Student: The target is a bacterial nucleotidyltransferase substrate-binding protein: MRKSEVVLKIQAFERALERLKEAVERAVDDLDKDGVIQRFEFTVELLWKTLKAVLEYHGVECYSPRNCIKEAFKANLIDDDEIIFDMLEDRNLSSHVYSKEMSEKIFERIKNVYLEYLERLDLRARL

The starting binder is a nanobody: DVQLVESGGGLVQPGGSLRLSCAASESIANIKLLAWYRQGPGEQRELVAVITSRGTTLYADSVKGRFTISRDNAKNMVYLLMSNLRPEDTAVYYCNRLNSGPWGQGTQVTVSS

A model of the two together, with the target as the first chain:
Amino acid sequence: MRKSEVVLKIQAFERALERLKEAVERAVDDLDKDGVIQRFEFTVELLWKTLKAVLEYHGVECYSPRNCIKEAFKANLIDDDEIIFDMLEDRNLSSHVYSKEMSEKIFERIKNVYLEYLERLDLRARL
Amino acid sequence: DVQLVESGGGLVQPGGSLRLSCAASESIANIKLLAWYRQGPGEQRELVAVITSRGTTLYADSVKGRFTISRDNAKNMVYLLMSNLRPEDTAVYYCNRLNSGPWGQGTQVTVSS
């Protein structure tokens, strides 16, 4: 993959993350929180696909979300695979019908844990 | 199942410091995500700090810069060093796996002049 194509993927991830941050800051009711969860799912999807693109630029192949996260950790593109594995689990949970209580817990983890970690990532510096 | 027992709470004045301890009944080396939570009077339990086995630490905005979470896998201990304490930090503090129950009894921290 060309460097310019990888930069575009990084930019798409960064825009998704900013939209997620804005949604978290403005969330008040259950509909807002459902919107946060939907943006989180999209952001996590873009994250592992962007990691895949960065890995491919460096000659490393991966084929699944978990495998790509493991390879990114091994390649020092990320410094912690465990928090991202936890994000994947919450993404999978959020795609099922579940209670208001579950939505609240997922929202709280996005707000207090995941968003901060995602904001620490600097994938441009890893090109 | 791992049991986690909190200790080290007490009465402290504003601006003071405390170190909370969390003792595990068995090895925590394979527990990926450990956390401190707190619950104030009449409030919901809230996440305060997280530490991963990779050493990543994450904090709620309300405590960032004042609290430090750490873990000692050799001693099966998790710690929360709290400094520059404020009355709003008054709560029962709990240690647990992230996204898990059940909860221990917790340890009371009271910040009052």
């Amino acid at each position: 993959m060309r460097k310019s194509e990888v930069v575009l993927k990084i930019q798409a991830f960064e825009r998704a993350l900013e939209r997620l941050k804005e949604a978290v800051e403005r969330a008040v009711d259950d509909l807002d929180k459902d919107g946060v969860i939907q943006r989180f799912e999209f952001t996590v999807e873009l994250l592992w696909k962007t990691l895949k693109a960065v890995l491919e630029y460096h000659g490393v192949e991966c084929y699944s979300p978990r495998n790509c996260i493991k390879e990114a950790f091994k390649a020092n593109l990320i410094d912690d695979d465990e928090i991202i594995f936890d994000m994947l689990e919450d993404r999978n949970l959020s795609s099922h019908v579940y209670s208001k209580e579950m939505s609240e817990k997922i929202f709280e983890r996005i707000k207090n844990v995941y968003l901060e970690y995602l904001e620490r990532l600097d994938l441009r510096a890893r090109l | 199942d791992v049991q986690l027992v909190e200790s080290g709470g007490g009465l402290v004045q504003p601006g003071g410091s405390l170190r909370l301890s969390c003792a595990a009944s068995e090895s925590i080396a394979n527990i990926k995500l450990l956390a401190w939570y707190r619950q104030g009077p009449g409030e919901q339990r809230e996440l305060v700090a997280v530490i991963t086995s990779r050493g990543t630490t994450l904090y709620a905005d309300s405590v960032k810069g004042r609290f430090t979470i750490s873990r000692d896998n050799a001693k099966n201990m998790v710690y929360l060093l709290m400094s520059n304490l404020r009355p709003e930090d008054t709560a029962v503090y709990y240690c647990n796996r992230l996204n898990s129950g059940p909860w221990g009894q917790g340890t009371q921290v009271t910040v009052s002049s």

How does it sit?

Tutor: Every structure and effect on binding here is a model's prediction, presumably reasonable but not measured. Numbering runs sequentially along each chain, without an antibody scheme.

The binder lies against a largely helical, acidic surface. In its CDR2 loop, Thr52, Ser53, Arg54 and Thr56 meet the target's Asp80, Asp81 and Glu82, while Val50 and Leu58 rest against target Val113. Lys32 and Leu33 in CDR1 and Asn99 in CDR3 reach the target's Glu82, Asp86 and Arg109. Each candidate makes replacements in the template, the best binder so far.

Student: Could arginine 54 to serine, with leucine 98 to phenylalanine, give the binder a tighter hold?

Tutor: No, the predicted hold is far looser. Arg54 forms a salt bridge with target Asp81 and lies against Phe73, Asp80 and Glu82; serine offers only a hydrogen bond to Asp80. In CDR3, Phe98 gains contact with target Arg109, Asn112 and Val113. The lost bridge is a plausible cause, but the replacements aren't separated.

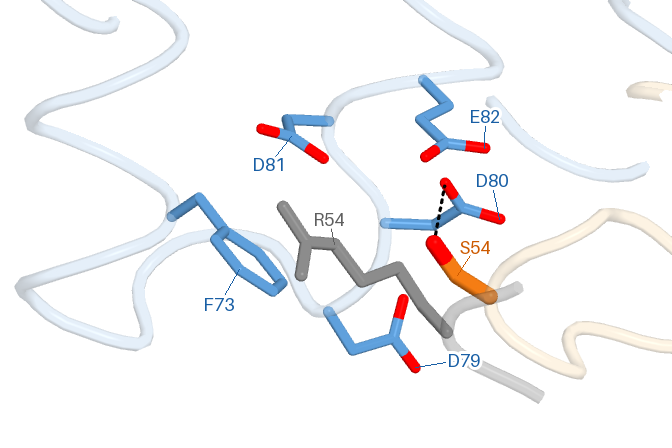
Arginine 54 to serine near target Phe73 and Asp79 to Glu82, with the old side chain gray, the new one orange and target residues blue. In every panel, a dashed line is a polar contact in that particular model; the discussion ignores those that don't recur across predictions.

Student: Which way does threonine 56 to glutamate shift affinity?

Tutor: Predicted affinity drops sharply. Thr56 hydrogen-bonds to target Asp80 and touches Tyr117. The candidate cannot be placed reliably, but a negative charge beside Asp80 would presumably be repelled.

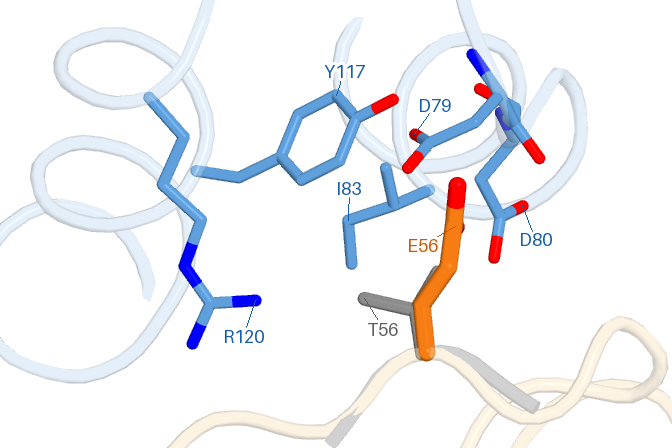
Threonine 56 to glutamate, laid onto the template's pose near target Asp79, Asp80 and Tyr117.

Student: Is leucine 33 to arginine, with threonine 56 to valine, likely to make the binder stickier?

Tutor: No, likely less sticky. Arg33 turns a simple contact with target Asp86 into a salt bridge, but binder Asn99 loses its hydrogen bond there. Val56 stays against target Asp80 and Tyr117 without threonine's hydrogen bond. Either replacement could be responsible.

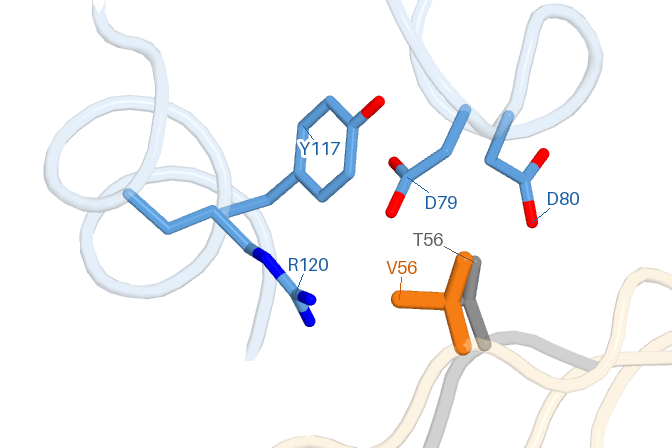
Threonine 56 to valine beside target Asp79, Asp80, Tyr117 and Arg120.

Student: Could leucine 58 to glycine, with asparagine 99 to serine, tighten the hold?

Tutor: No, the modelled hold loosens. Leu58 covers the target's Ile83, Val113, Glu116 and Tyr117, whereas glycine only grazes Asn112. Ser99 loses asparagine's hydrogen bonds to target Asp86 and Arg109. Both losses may matter.

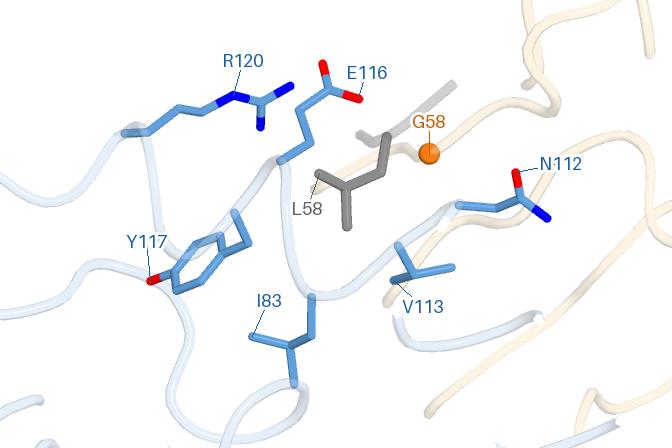
Leucine 58 to glycine near target Ile83, Asn112, Val113 and Tyr117.

Student: Where does serine 53 to alanine send affinity?

Tutor: In neither direction; it is likely unchanged, and the template stays. The hydrogen bonds to target Glu82 disappear, while binder Lys32 gains a salt bridge to target Asp86. Those bonds seem dispensable, or the bridge compensates.

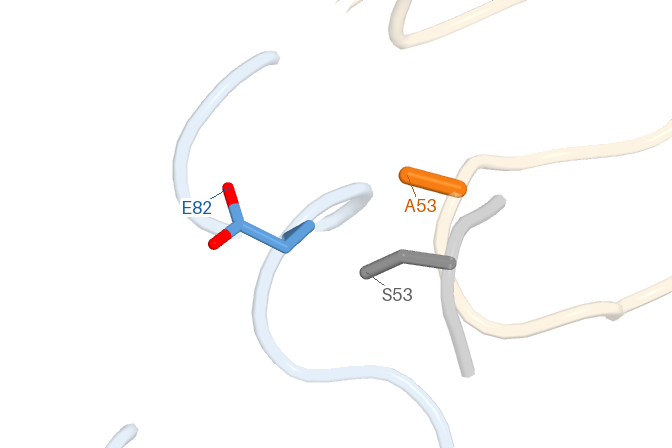
Serine 53 to alanine beside target Glu82.

Student: Is the binder likely to be stickier with lysine 32 to arginine and threonine 52 to serine?

Tutor: Yes, likely stickier, and this candidate becomes the template. Lys32 leans on target Glu82; Arg32 forms salt bridges with Glu82, Asp86 and Glu89 and lies against Phe85. Ser52 keeps the hydrogen bond to target Asp80 and now touches Ile83. The bridges look attractive, but neither replacement can take the credit alone.

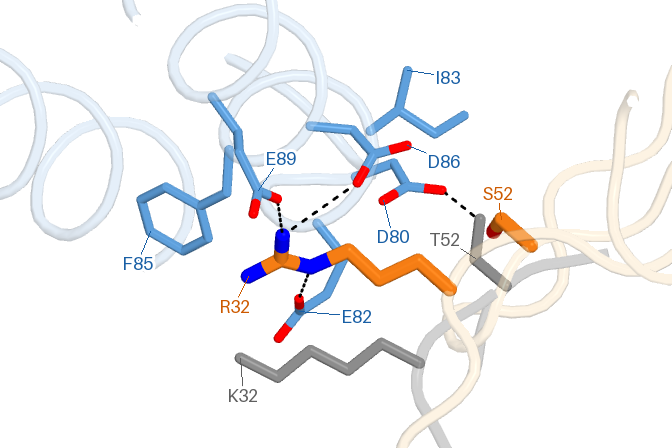
Lysine 32 to arginine and threonine 52 to serine near target Asp80, Glu82, Ile83, Phe85, Asp86 and Glu89.

Student: Could serine 52 to arginine give a firmer hold?

Tutor: No, a much weaker one is predicted, with no dependable placement. Serine fits against the target's Asp80 and Ile83. Arginine's charge should suit the aspartate, so its bulk is the likelier problem.

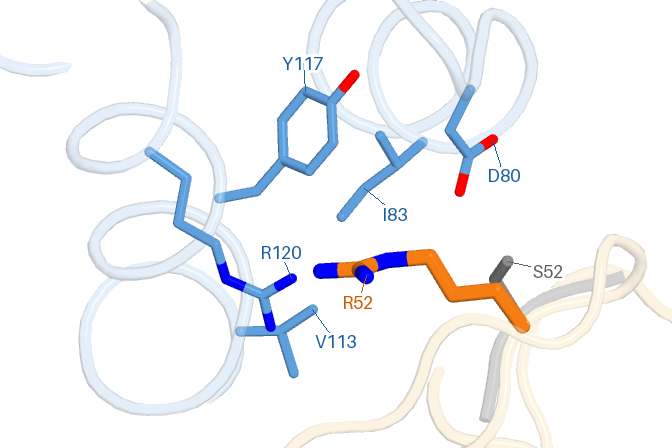
Serine 52 to arginine near target Asp80, Ile83, Val113 and Tyr117.

Student: How should leucine 58 to lysine move affinity?

Tutor: Steeply downward, by the prediction. Lysine gains a salt bridge to target Glu116 and a hydrogen bond to the Asn112 backbone, but gives up leucine's contacts with Val113 and Arg120. Binder Lys64 also loses its own bridge to Glu116. Nonpolar coverage seems more valuable here than charge pairing.

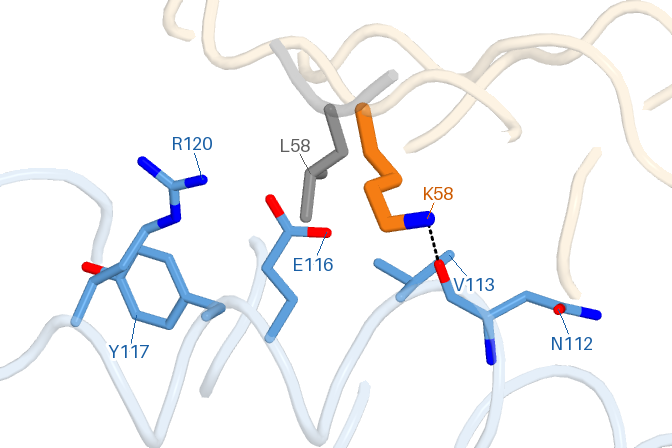
Leucine 58 to lysine near target Asn112, Val113, Glu116 and Arg120.

Student: Is arginine 54 to tyrosine likely to add stickiness?

Tutor: No, the binder is likely far less sticky. Tyrosine keeps the contacts with target Phe73, Asp80 and Glu82, but cannot form the salt bridge to Asp81. Binder Arg32 also loses its bridge to target Glu82. Filling the space apparently cannot replace the positive charge.

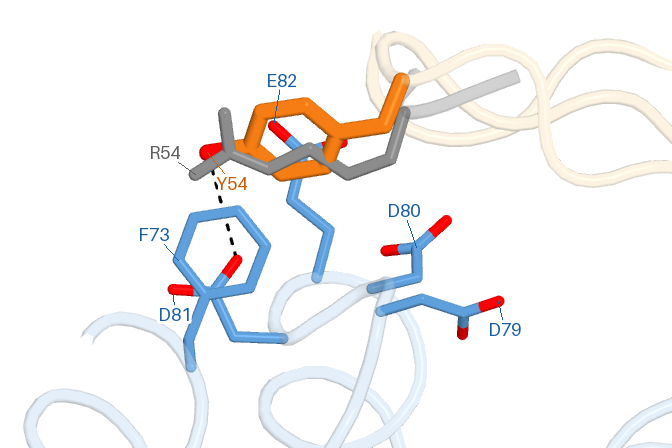
Arginine 54 to tyrosine near target Phe73, Asp80, Asp81 and Glu82.

Student: Could leucine 58 to phenylalanine strengthen the hold?

Tutor: Yes, the predicted hold is tighter, making this the template. The ring keeps leucine's contacts with target Val113, Glu116 and Arg120 and extends to Ile83 and Tyr117. Broader nonpolar coverage probably outweighs the loss of binder Lys64's bridge to target Glu116.

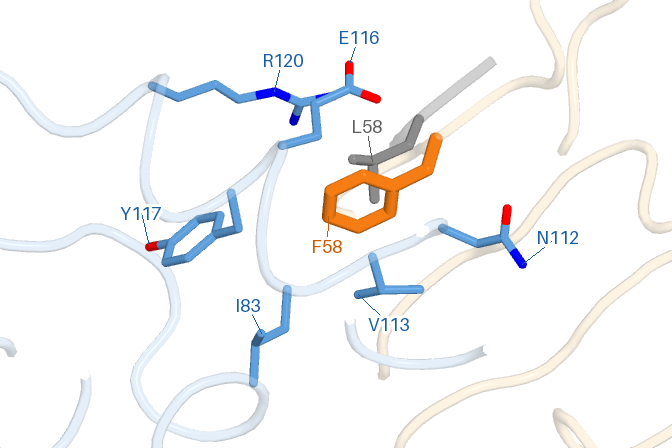
Leucine 58 to phenylalanine among target Ile83, Val113, Glu116, Tyr117 and Arg120.

Student: In which direction does valine 50 to asparagine take affinity?

Tutor: Downward; affinity likely drops. Valine sits against target Val113, while asparagine only brushes it and Asn112. A polar amide is presumably a poor partner for that greasy side chain, even though binder Arg54 gains a bridge to target Glu82.

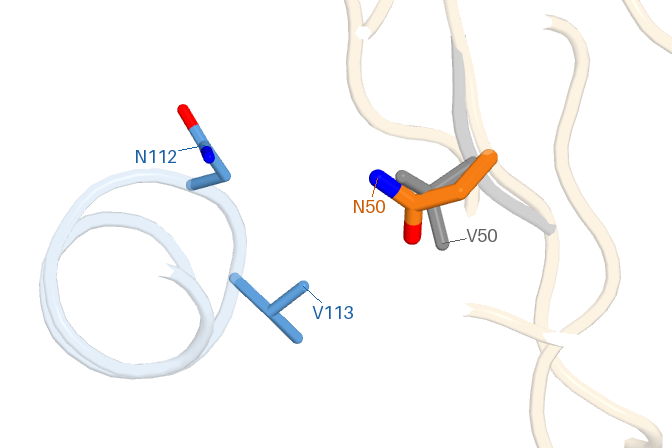
Valine 50 to asparagine beside target Asn112 and Val113.

Student: Would you expect serine 100 to arginine to make the binder stickier?

Tutor: Yes, likely stickier, so it becomes the template. This CDR3 serine has no lasting target contact. Arginine forms salt bridges with the target's Asp86, Glu89 and Asp90 and a hydrogen bond to Tyr114. That acidic cluster apparently makes up for the like charge of nearby target Arg109 and for binder Arg32 losing its bridge to Asp86.

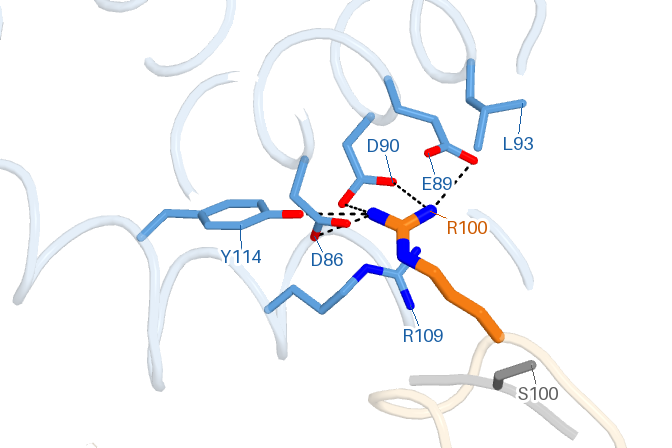
Serine 100 to arginine near target Asp86, Glu89, Asp90, Arg109 and Tyr114, with the old binder laid onto the new pose.

Student: Could arginine 32 to lysine improve the hold?

Tutor: No, the computed hold stays similar, and Arg32 is kept. Lysine loses the bridge to target Glu82, but retains the one to Glu89 and still lies along Glu82, Phe85 and Asp86. In this template, either long, positive side chain seems adequate.

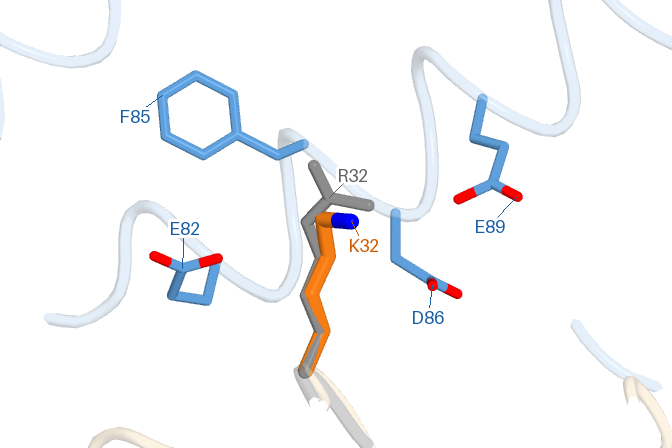
Arginine 32 to lysine beside target Glu82, Phe85, Asp86 and Glu89.

Student: Which way does affinity go with leucine 98 to isoleucine and arginine 100 to proline?

Tutor: It likely falls. Proline loses all of arginine's target contacts, including the acidic cluster. Ile98 still touches target Arg109, but loses the backbone hydrogen bond to it and the contact with Val113. Losing Arg100 fits the earlier serine comparison, though isoleucine may contribute.

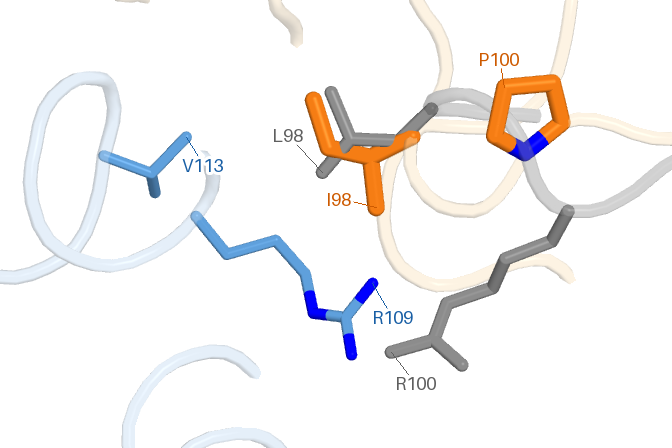
Arginine 100 to proline and leucine 98 to isoleucine near target Arg109 and Val113, with the old binder laid onto the new pose.

Student: Is arginine 54 to glutamate likely to make it stickier?

Tutor: No, likely much less sticky, and its position on the target is uncertain. The replacement removes the partner of target Asp81 and would put a negative charge among acids. Repulsion is a reasonable inference, and serine and tyrosine also lack the positive charge.

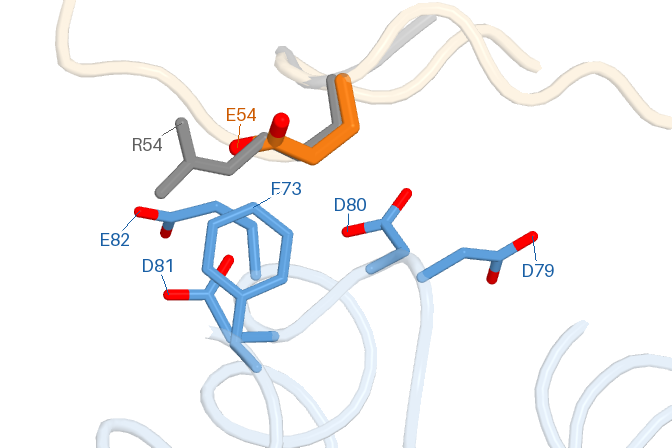
Arginine 54 to glutamate, laid onto the template's pose near target Phe73 and Asp79 to Glu82.

Student: Could arginine 32 to valine, with phenylalanine 58 to leucine, give a tighter hold?

Tutor: No, a far looser one is expected. Val32 touches only target Glu82, with no salt bridges. Leu58 retains only target Glu116 from the broad patch under the ring. Both sites lose contact, so the blame can't be divided.

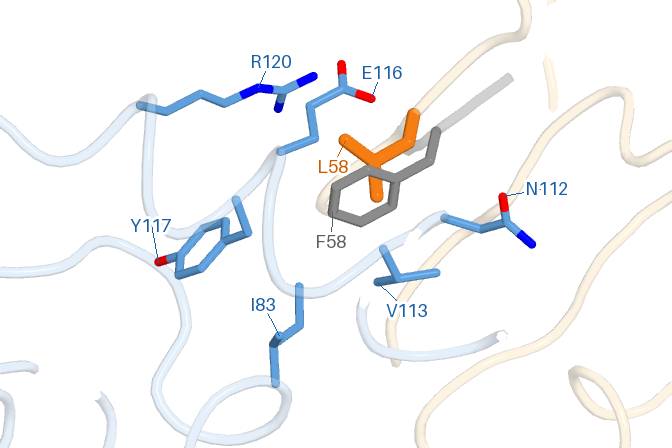
Phenylalanine 58 to leucine near target Ile83, Val113, Glu116, Tyr117 and Arg120.

Student: How does threonine 56 to valine, by itself, shift affinity?

Tutor: It is likely unchanged, and Thr56 stays. The similarly shaped valine loses the hydrogen bond to target Asp80, yet rests against Asp80, Ile83 and Tyr117. That bond appears optional. This casts suspicion on Arg33 in the earlier pairing, although the template was different then.

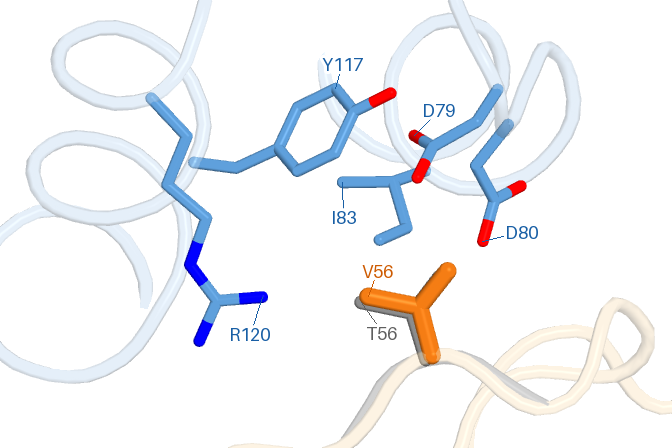
Threonine 56 to valine beside target Asp80, Ile83 and Tyr117.

Student: Which design is best overall?

Tutor: The one carrying lysine 32 to arginine, threonine 52 to serine, leucine 58 to phenylalanine and serine 100 to arginine. It is predicted to bind far better than the start, with a confidently modelled interface: DVQLVESGGGLVQPGGSLRLSCAASESIANIRLLAWYRQGPGEQRELVAVISSRGTTFYADSVKGRFTISRDNAKNMVYLLMSNLRPEDTAVYYCNRLNRGPWGQGTQVTVSS

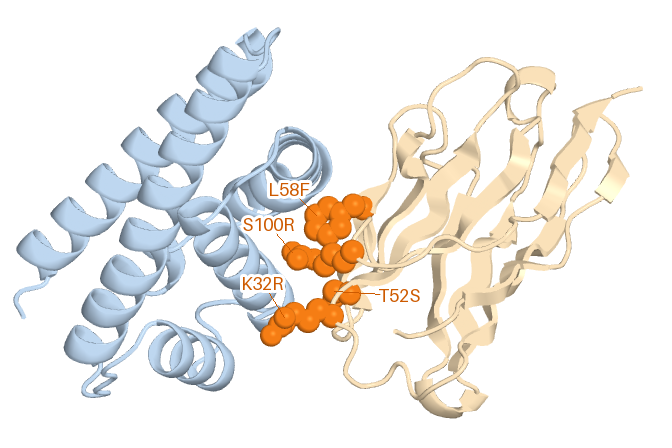
The final complex, with the target pale blue, the binder pale orange and the side chains that differ from the start as orange spheres.

Student: What does this target want from a binder?

Tutor: The predictions favor positive charges at its acidic patches and nonpolar side chains over its hydrophobic one. On the binder, that means arginine at 54 for target Asp81, arginine at 100 for Asp86, Glu89 and Asp90, and arginine or lysine at 32 near Glu82 and Glu89. Phenylalanine at 58 and valine at 50 cover the patch around target Val113. Position 52 suits a small residue such as serine, and 56 accepts threonine or valine, while the hydrogen bonds from 53 seem optional.

The predictions argue against acids at 54 or 56, losing the charge at 54, bulk at 52, and polar or charged replacements at 50 or 58. Even on this acidic target, added positive charge appears to help only where it has room and displaces no useful contact.